User: The target is a leucine-rich repeat domain-containing protein from Wolbachia.

Target sequence: MRCQLKYLHSILTEGKVDFSEYVHNQALTISDINTKINVKELANFLQSKKDIKELNLINVEVDSKDIKELGKLTHLTSLTLRNNKLGFEGAGYIGQGNLPNLTLLEISNNHIGDIGFAFLIGSKRLPNLTLLNVENNNIVGVWRHHYGGDIALKNLT

Starting minibinder: MDEEDKAYLRFIIREMVRSLIRKGLDPMDDDSIKYIKKILNRFGFKDLDFDEIKEIVEEILEEL

Predicted structure:
Amino acid sequence: MRCQLKYLHSILTEGKVDFSEYVHNQALTISDINTKINVKELANFLQSKKDIKELNLINVEVDSKDIKELGKLTHLTSLTLRNNKLGFEGAGYIGQGNLPNLTLLEISNNHIGDIGFAFLIGSKRLPNLTLLNVENNNIVGVWRHHYGGDIALKNLT
Amino acid sequence: MDEEDKAYLRFIIREMVRSLIRKGLDPMDDDSIKYIKKILNRFGFKDLDFDEIKEIVEEILEEL
């Protein structure tokens, strides 16, 4: 009996995340949780809730495969992925994604490197981007003196 | 491929070349060119073959 109750409780709690609980003022924010987020289900939720235009995933072990699911949320205006595991591949999926309305991208501390930065600043698929924060990403090229810290960026291409 | 796409692609390849050099690798080695091609294919730049990428890498190295 106790084993069945624990099993049923585990199914009910671990198999389902109510993303609406993380929504405040048209922004969805998940930060510092120990449970791996199902980003595909999150993307599906956000596709069904297009009034939610800001997504903040902070220190929740998001990787480049996860970002591939987010790079098609065309209604997003703000994306923060601070302290995750994007790599240059994650930056590449953002830069080659479909985020035409994005005005803010904050991806500090994601190990994107110079290659990842190149994918972002040269992308014609981010036409409305005005703020890019790439702090702590091992960006060591000549542009480091222009793009350190919180960076305001105009479309360069 | 239009001129903006070519410029963007060349910019990406330049940073991959710089990254290889910083790791002590030769960007003209066949393994380096294959790596660049693999990354480009992953992100939708499937129109360049090995020899075309090698030519771009050679041009980039002459500019560095």

Every structure and outcome here is a prediction, with no binding measurements behind it. What does the binder swap Arg42Met do?

Expert: It comes out behind in the prediction. Arg42, on the binder's second helix, forms a salt bridge with target Glu89 and rests against target Tyr93. Methionine keeps the ring contact but has no charge to pair with, which probably explains the drop. The starting sequence remains the working design.

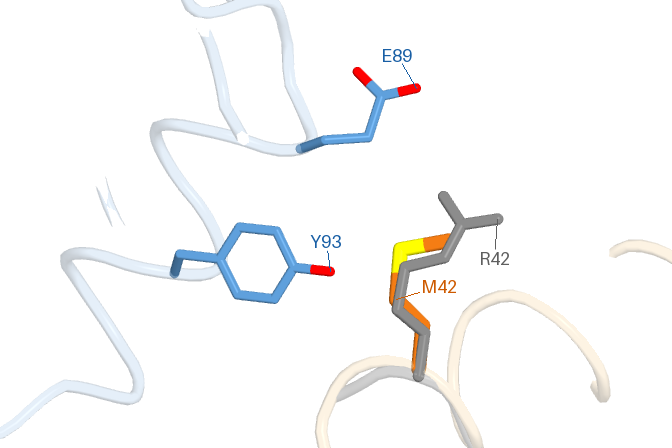
Arg42Met beside target Glu89 and Tyr93, with the old side chain gray, the new one orange and target residues blue. Only one of the repeated predictions is pictured each time, with dashes for its possible hydrogen bonds; a bond that most other predictions lack is treated as absent in the text.

User: What about Glu4Leu/Phe43Ser?

Expert: This design is expected to be a weaker binder. Position 4, in the first helix, only grazes target Lys124 either way. Phe43, in the second, lies against target Glu89, Gly92, Tyr93, Gln96 and Phe119; serine keeps the Phe119 contact and bonds to Gln96 through its backbone. Despite some new packing elsewhere, binder Asp2 and Asp5 lose their salt bridges to Lys124.

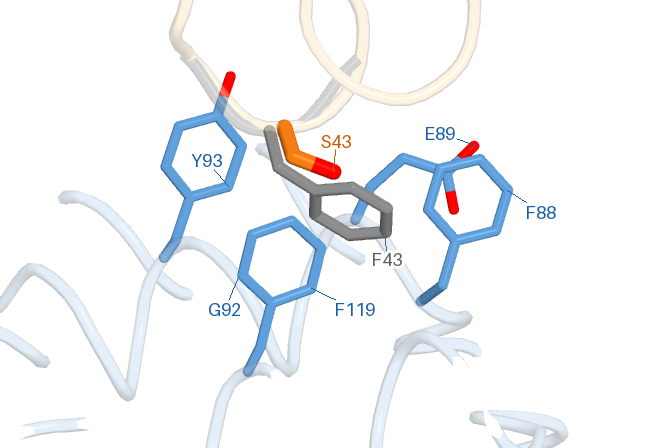
Phe43Ser near target Glu89, Tyr93 and Phe119, with the old binder laid onto the new pose.

User: And Glu15Leu?

Expert: It falls far behind in the prediction. Glu15, in the first helix, touches target Ile115, Ala118 and Trp143 and sits close to the like-charged Asp114. Leucine would remove that repulsion, yet the variant cannot be placed reliably on the target, so contacts don't explain the loss.

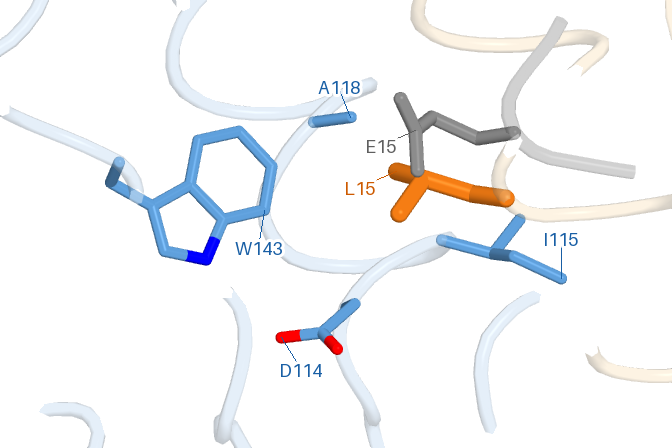
Glu15Leu with target Asp114, Ile115, Ala118 and Trp143.

User: How does Met16Phe/Ser19Lys fare?

Expert: A weaker binder is expected. Both first-helix positions still touch target Ile115, and phenylalanine also reaches target Phe88. However, binder Glu15 loses contact with target Ala118, and binder Arg42 loses its salt bridge. Neither swap can be blamed alone.

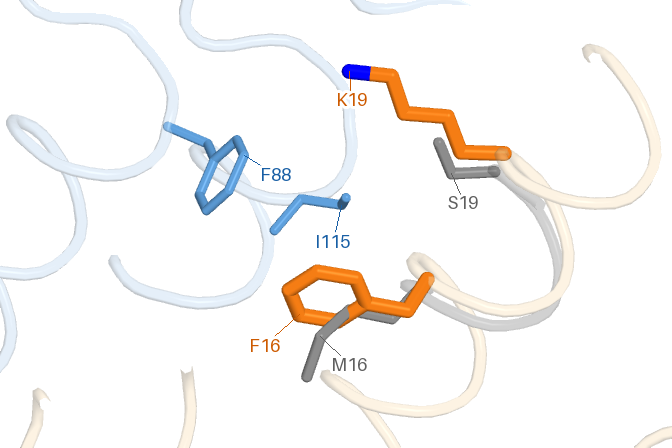
Met16Phe/Ser19Lys beside target Phe88 and Ile115.

User: What happens with Tyr35Val/Phe45Val?

Expert: The prediction puts it far behind. Tyr35, in the second helix, only brushes target Phe88, while Phe45, in a binder loop, leans on target Gln96. With valines there is no dependable bound structure, perhaps because the lost rings supported the binder's fold as well as its interface.

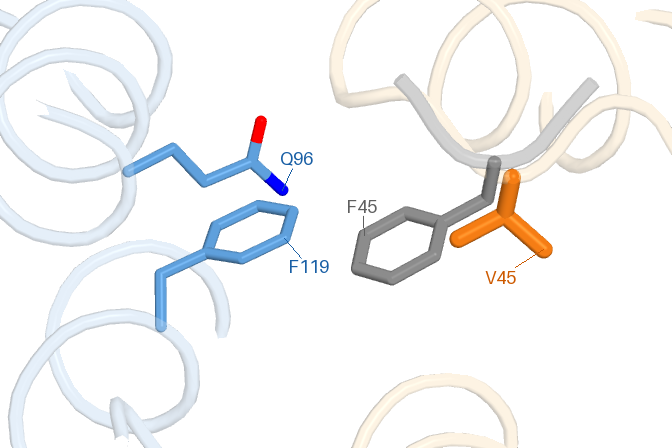
Phe45Val with target Gln96 and Phe119.

User: And Tyr8Asn/Ile39Val?

Expert: This is expected to be a much weaker binder. Tyr8, in the first helix, covers target Phe119, Gly122 and Ser123 and hydrogen-bonds to Gln96 and the Phe119 backbone. Ile39, in the second, meets target Phe88. Both replacements offer less packing surface, but the variant's placement is too uncertain to show what is lost.

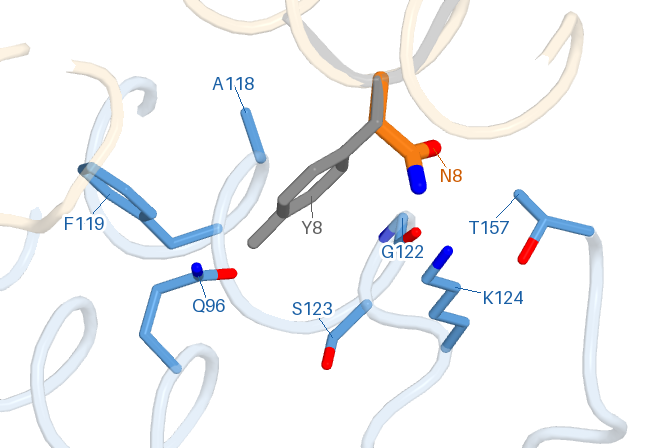
Tyr8Asn laid onto the earlier design's pose, near target Gln96, Phe119, Gly122 and Ser123.

User: What does Phe43His do?

Expert: It comes out far ahead in the prediction and becomes the working design. Histidine preserves the packing against target Glu89, Gly92, Tyr93 and Phe119, adds a hydrogen bond to Glu89, and bonds through its backbone to Gln96. Binder Tyr8 also settles against Gln96. A ring that can hydrogen-bond seems to suit this partly polar patch.

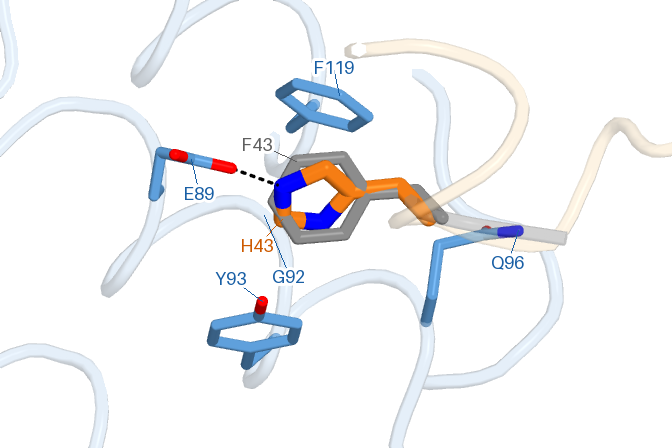
Phe43His among target Glu89, Gly92, Tyr93, Gln96 and Phe119.

User: How about Ser19Thr/Arg42Pro?

Expert: It lands far behind the working design in the prediction. Binder position 19 hardly reaches target Ile115 with either residue. Proline touches target Tyr93 but gives up the Glu89 salt bridge and may distort the helix. The salt bridges to target Lys124 also disappear.

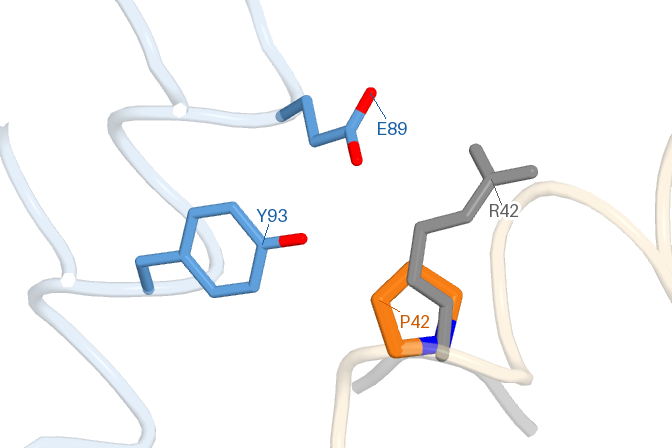
Arg42Pro beside target Glu89 and Tyr93.

User: And Phe11Leu/Met16Phe?

Expert: This is expected to be a stronger binder, and both swaps join His43 in the working design. In the first helix, Phe11 touches target Ala118, Ile121 and His145, whereas leucine touches Ala118 and Trp143. Phe16 keeps target Ile115 and adds Phe88, plausibly covering that hydrophobic patch more fully. Still, neither swap is isolated, and Met16Phe came out behind when paired with Ser19Lys in the starting design.

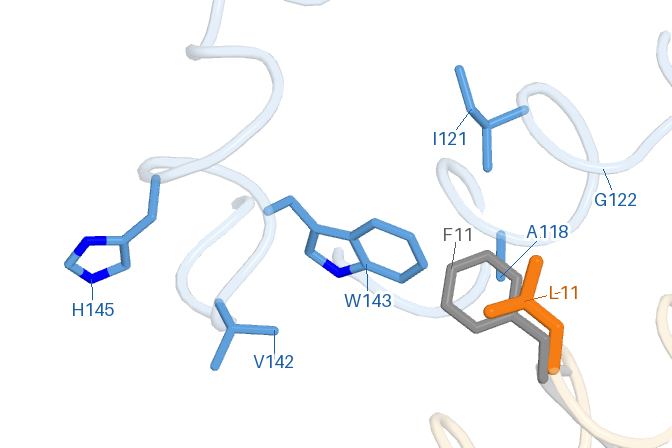
Phe11Leu near target Ala118, Ile121, Trp143 and His145.

User: What about Leu11Ala/Phe16Tyr?

Expert: A much weaker binder is expected. Alanine loses target Trp143 and scarcely reaches Ala118. Tyrosine keeps target Phe88 and Ile115 but brings a hydroxyl to a nonpolar surface. Either change could be costly.

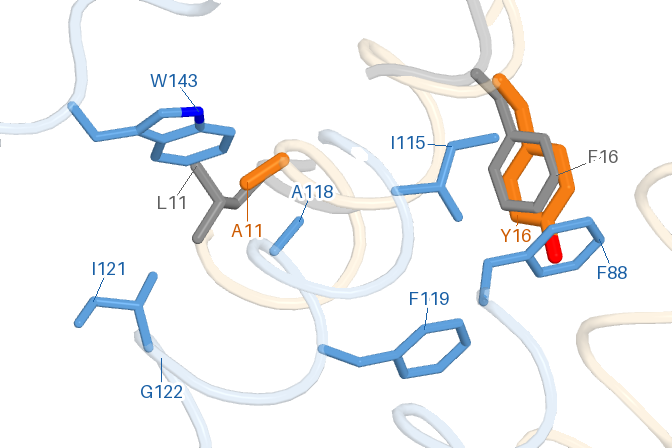
Leu11Ala/Phe16Tyr with target Phe88, Ile115, Ala118 and Trp143.

User: How does Tyr8Arg do?

Expert: It comes out far behind in the prediction. Arginine hydrogen-bonds to target Gln96 and the Phe119 backbone and still touches Ser123, but loses tyrosine's packing against Gln96, Phe119 and Gly122. Binder Leu11 also leaves target Ala118. Gains elsewhere, including a salt bridge from binder Glu4 to target Lys124, apparently cannot replace the ring.

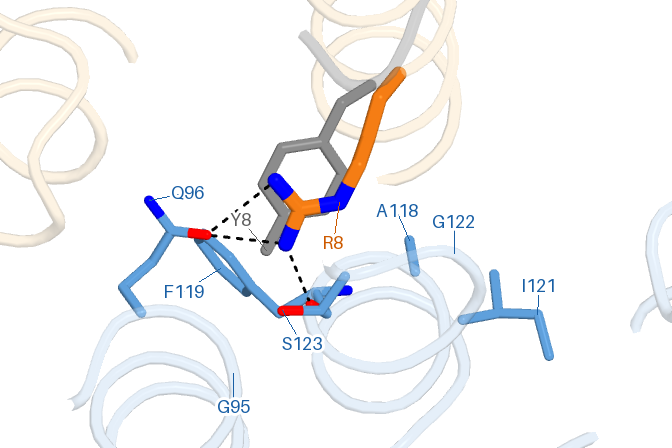
Tyr8Arg near target Gln96, Phe119, Gly122 and Ser123.

User: And Lys38Arg?

Expert: The prediction is about level, so the working design keeps lysine. This second-helix position stays positively charged, and neither side chain makes lasting contact with the target.

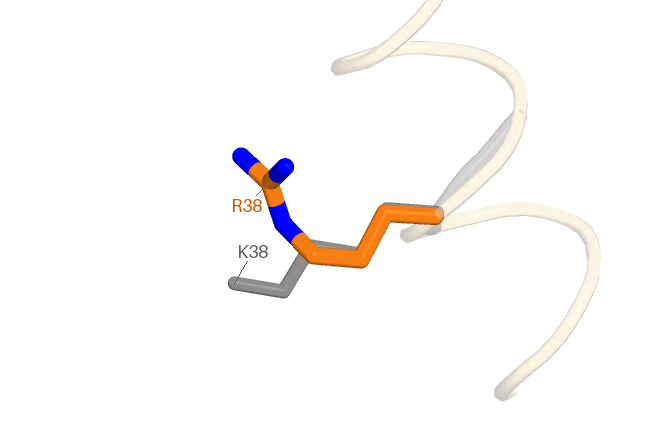
Lys38Arg, with no target residue close enough to draw.

User: What does Arg42Ile do?

Expert: It is expected to give a weaker binder. Like methionine, isoleucine keeps target Tyr93 but cannot form the salt bridge to Glu89. Binder His43 also loses its hydrogen bond to that glutamate, suggesting that hydrophobic contact alone is a poor trade here.

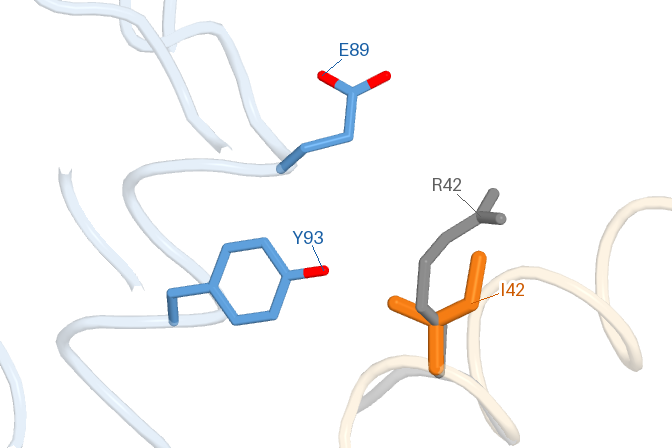
Arg42Ile beside target Glu89 and Tyr93.

User: What happens with Phe16Met/Ile39Lys?

Expert: The design drops far behind in the prediction. Methionine holds target Ile115 but lets go of Phe88. Lysine keeps position 39's contact with Phe88 and adds a salt bridge to target Glu89. The lost ring, or a charge placed beside a hydrophobic residue, may outweigh that gain.

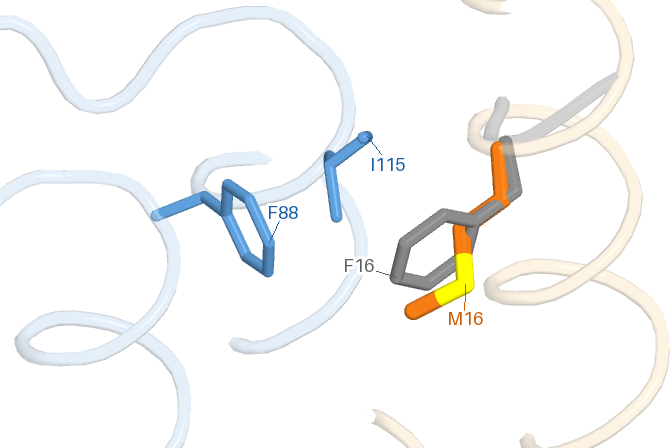
Phe16Met with target Phe88 and Ile115.

User: And Tyr8His/Ile39Val?

Expert: It comes out roughly even in the prediction and is not carried forward. Histidine lies against target Phe119, Gly122 and Ser123, as tyrosine does, and hydrogen-bonds to the backbone of Ala118, Phe119 and Gly122. The shorter valine only skims target Phe88 and Glu89. The swaps may each be neutral or may offset one another.

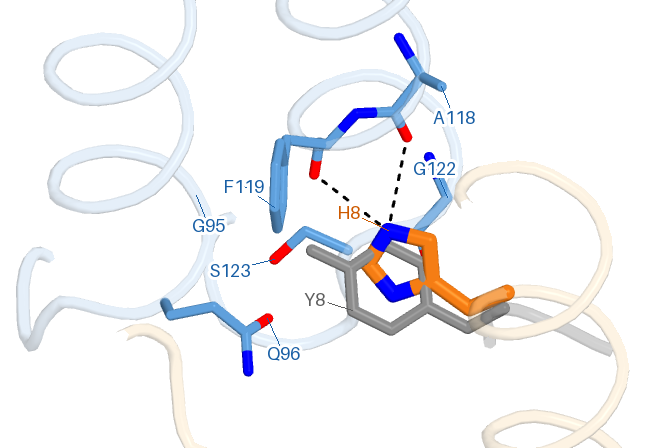
Tyr8His near target Ala118, Phe119, Gly122 and Ser123.

User: How about Phe16Trp?

Expert: It is expected to be a far weaker binder. Tryptophan keeps target Ile115 but loses Phe88. Binder Glu4, Ile12 and Phe45 also lose contact with target Lys124, Ala118 and Gln96 respectively, so the bulkier ring may shift how the binder sits.

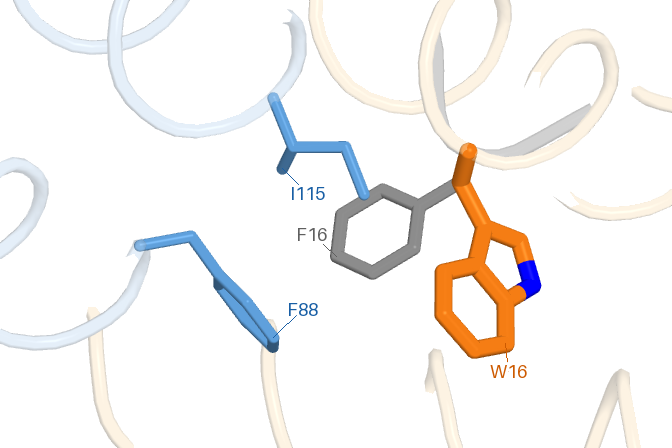
Phe16Trp beside target Phe88 and Ile115.

User: What about Arg42Leu?

Expert: This one comes out behind in the prediction. Leucine makes only glancing contact with target Tyr93 and forfeits the Glu89 salt bridge, while binder His43 bonds to that glutamate's backbone instead of its side chain. The missing charge is again a likely cause.

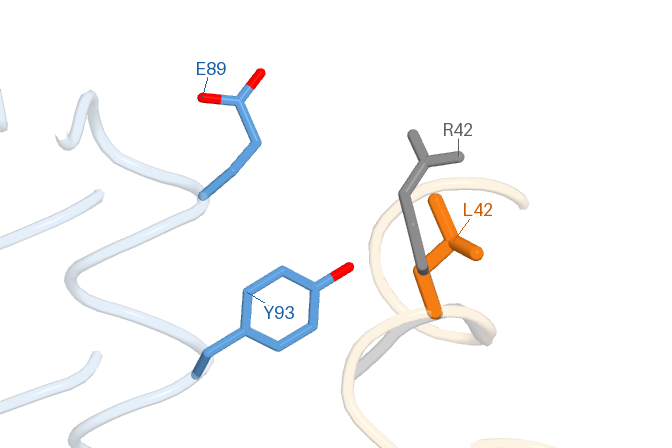
Arg42Leu with target Glu89 and Tyr93.

User: And Phe16Tyr alone?

Expert: The prediction places it far behind. Tyrosine retains target Ile115 but loses Phe88, and binder Glu4 slips off target Lys124. Since the design with Leu11Ala kept the Phe88 contact and also fared badly, a poorly accommodated hydroxyl may be the shared problem.

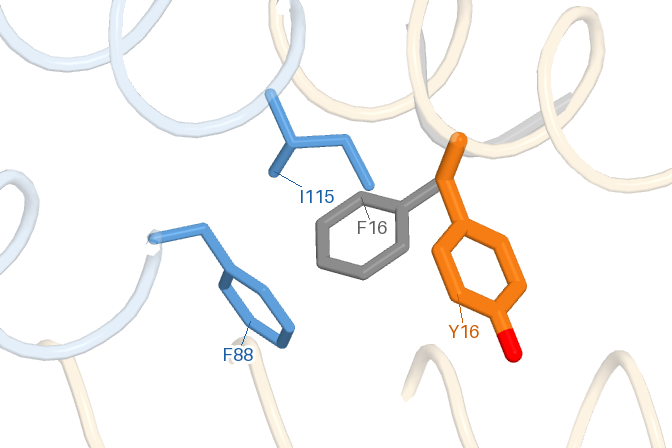
Phe16Tyr beside target Phe88 and Ile115.

User: Which design is best overall, and what does this target want?

Expert: The best carries Phe11Leu/Met16Phe/Phe43His. It is expected to be a much stronger binder than the start, and its interface is modelled with confidence.

Final sequence: MDEEDKAYLRLIIREFVRSLIRKGLDPMDDDSIKYIKKILNRHGFKDLDFDEIKEIVEEILEEL

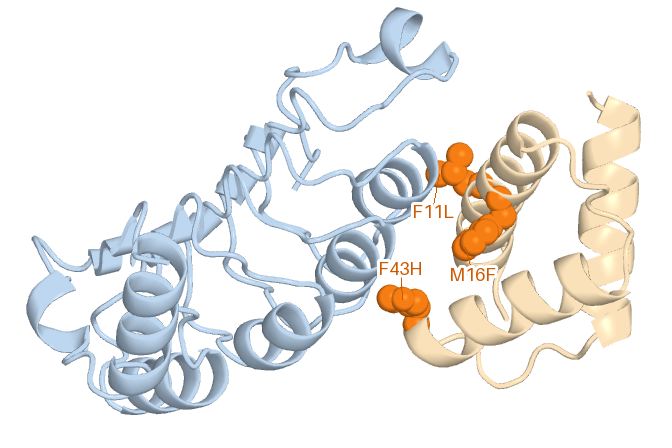
The final complex, with the target pale blue, the binder pale orange and the side chains that differ from the start as orange spheres.

The predictions favor a hydrophobic center, with binder Leu11 and Ile12 covering target Ala118, Phe119 and Trp143, and binder Phe16 and Ile39 meeting target Phe88. At position 16, which also touches target Ile115, they prefer phenylalanine to tyrosine or tryptophan.

Around that center, they favor rings that both pack and hydrogen-bond: binder His43 by target Glu89, and tyrosine, or possibly histidine, at position 8 by target Phe119. Binder Arg42 supplies a positive partner for target Glu89, while binder Asp2 and Asp5, never swapped, pair with target Lys124.

They disfavor uncharged replacements for binder Arg42, arginine at position 8, and leucine in place of Glu15 despite the nearby like charge. Small side chains at binder positions 8, 11, 43 and 45 also look unfavorable, though that evidence comes only from paired swaps.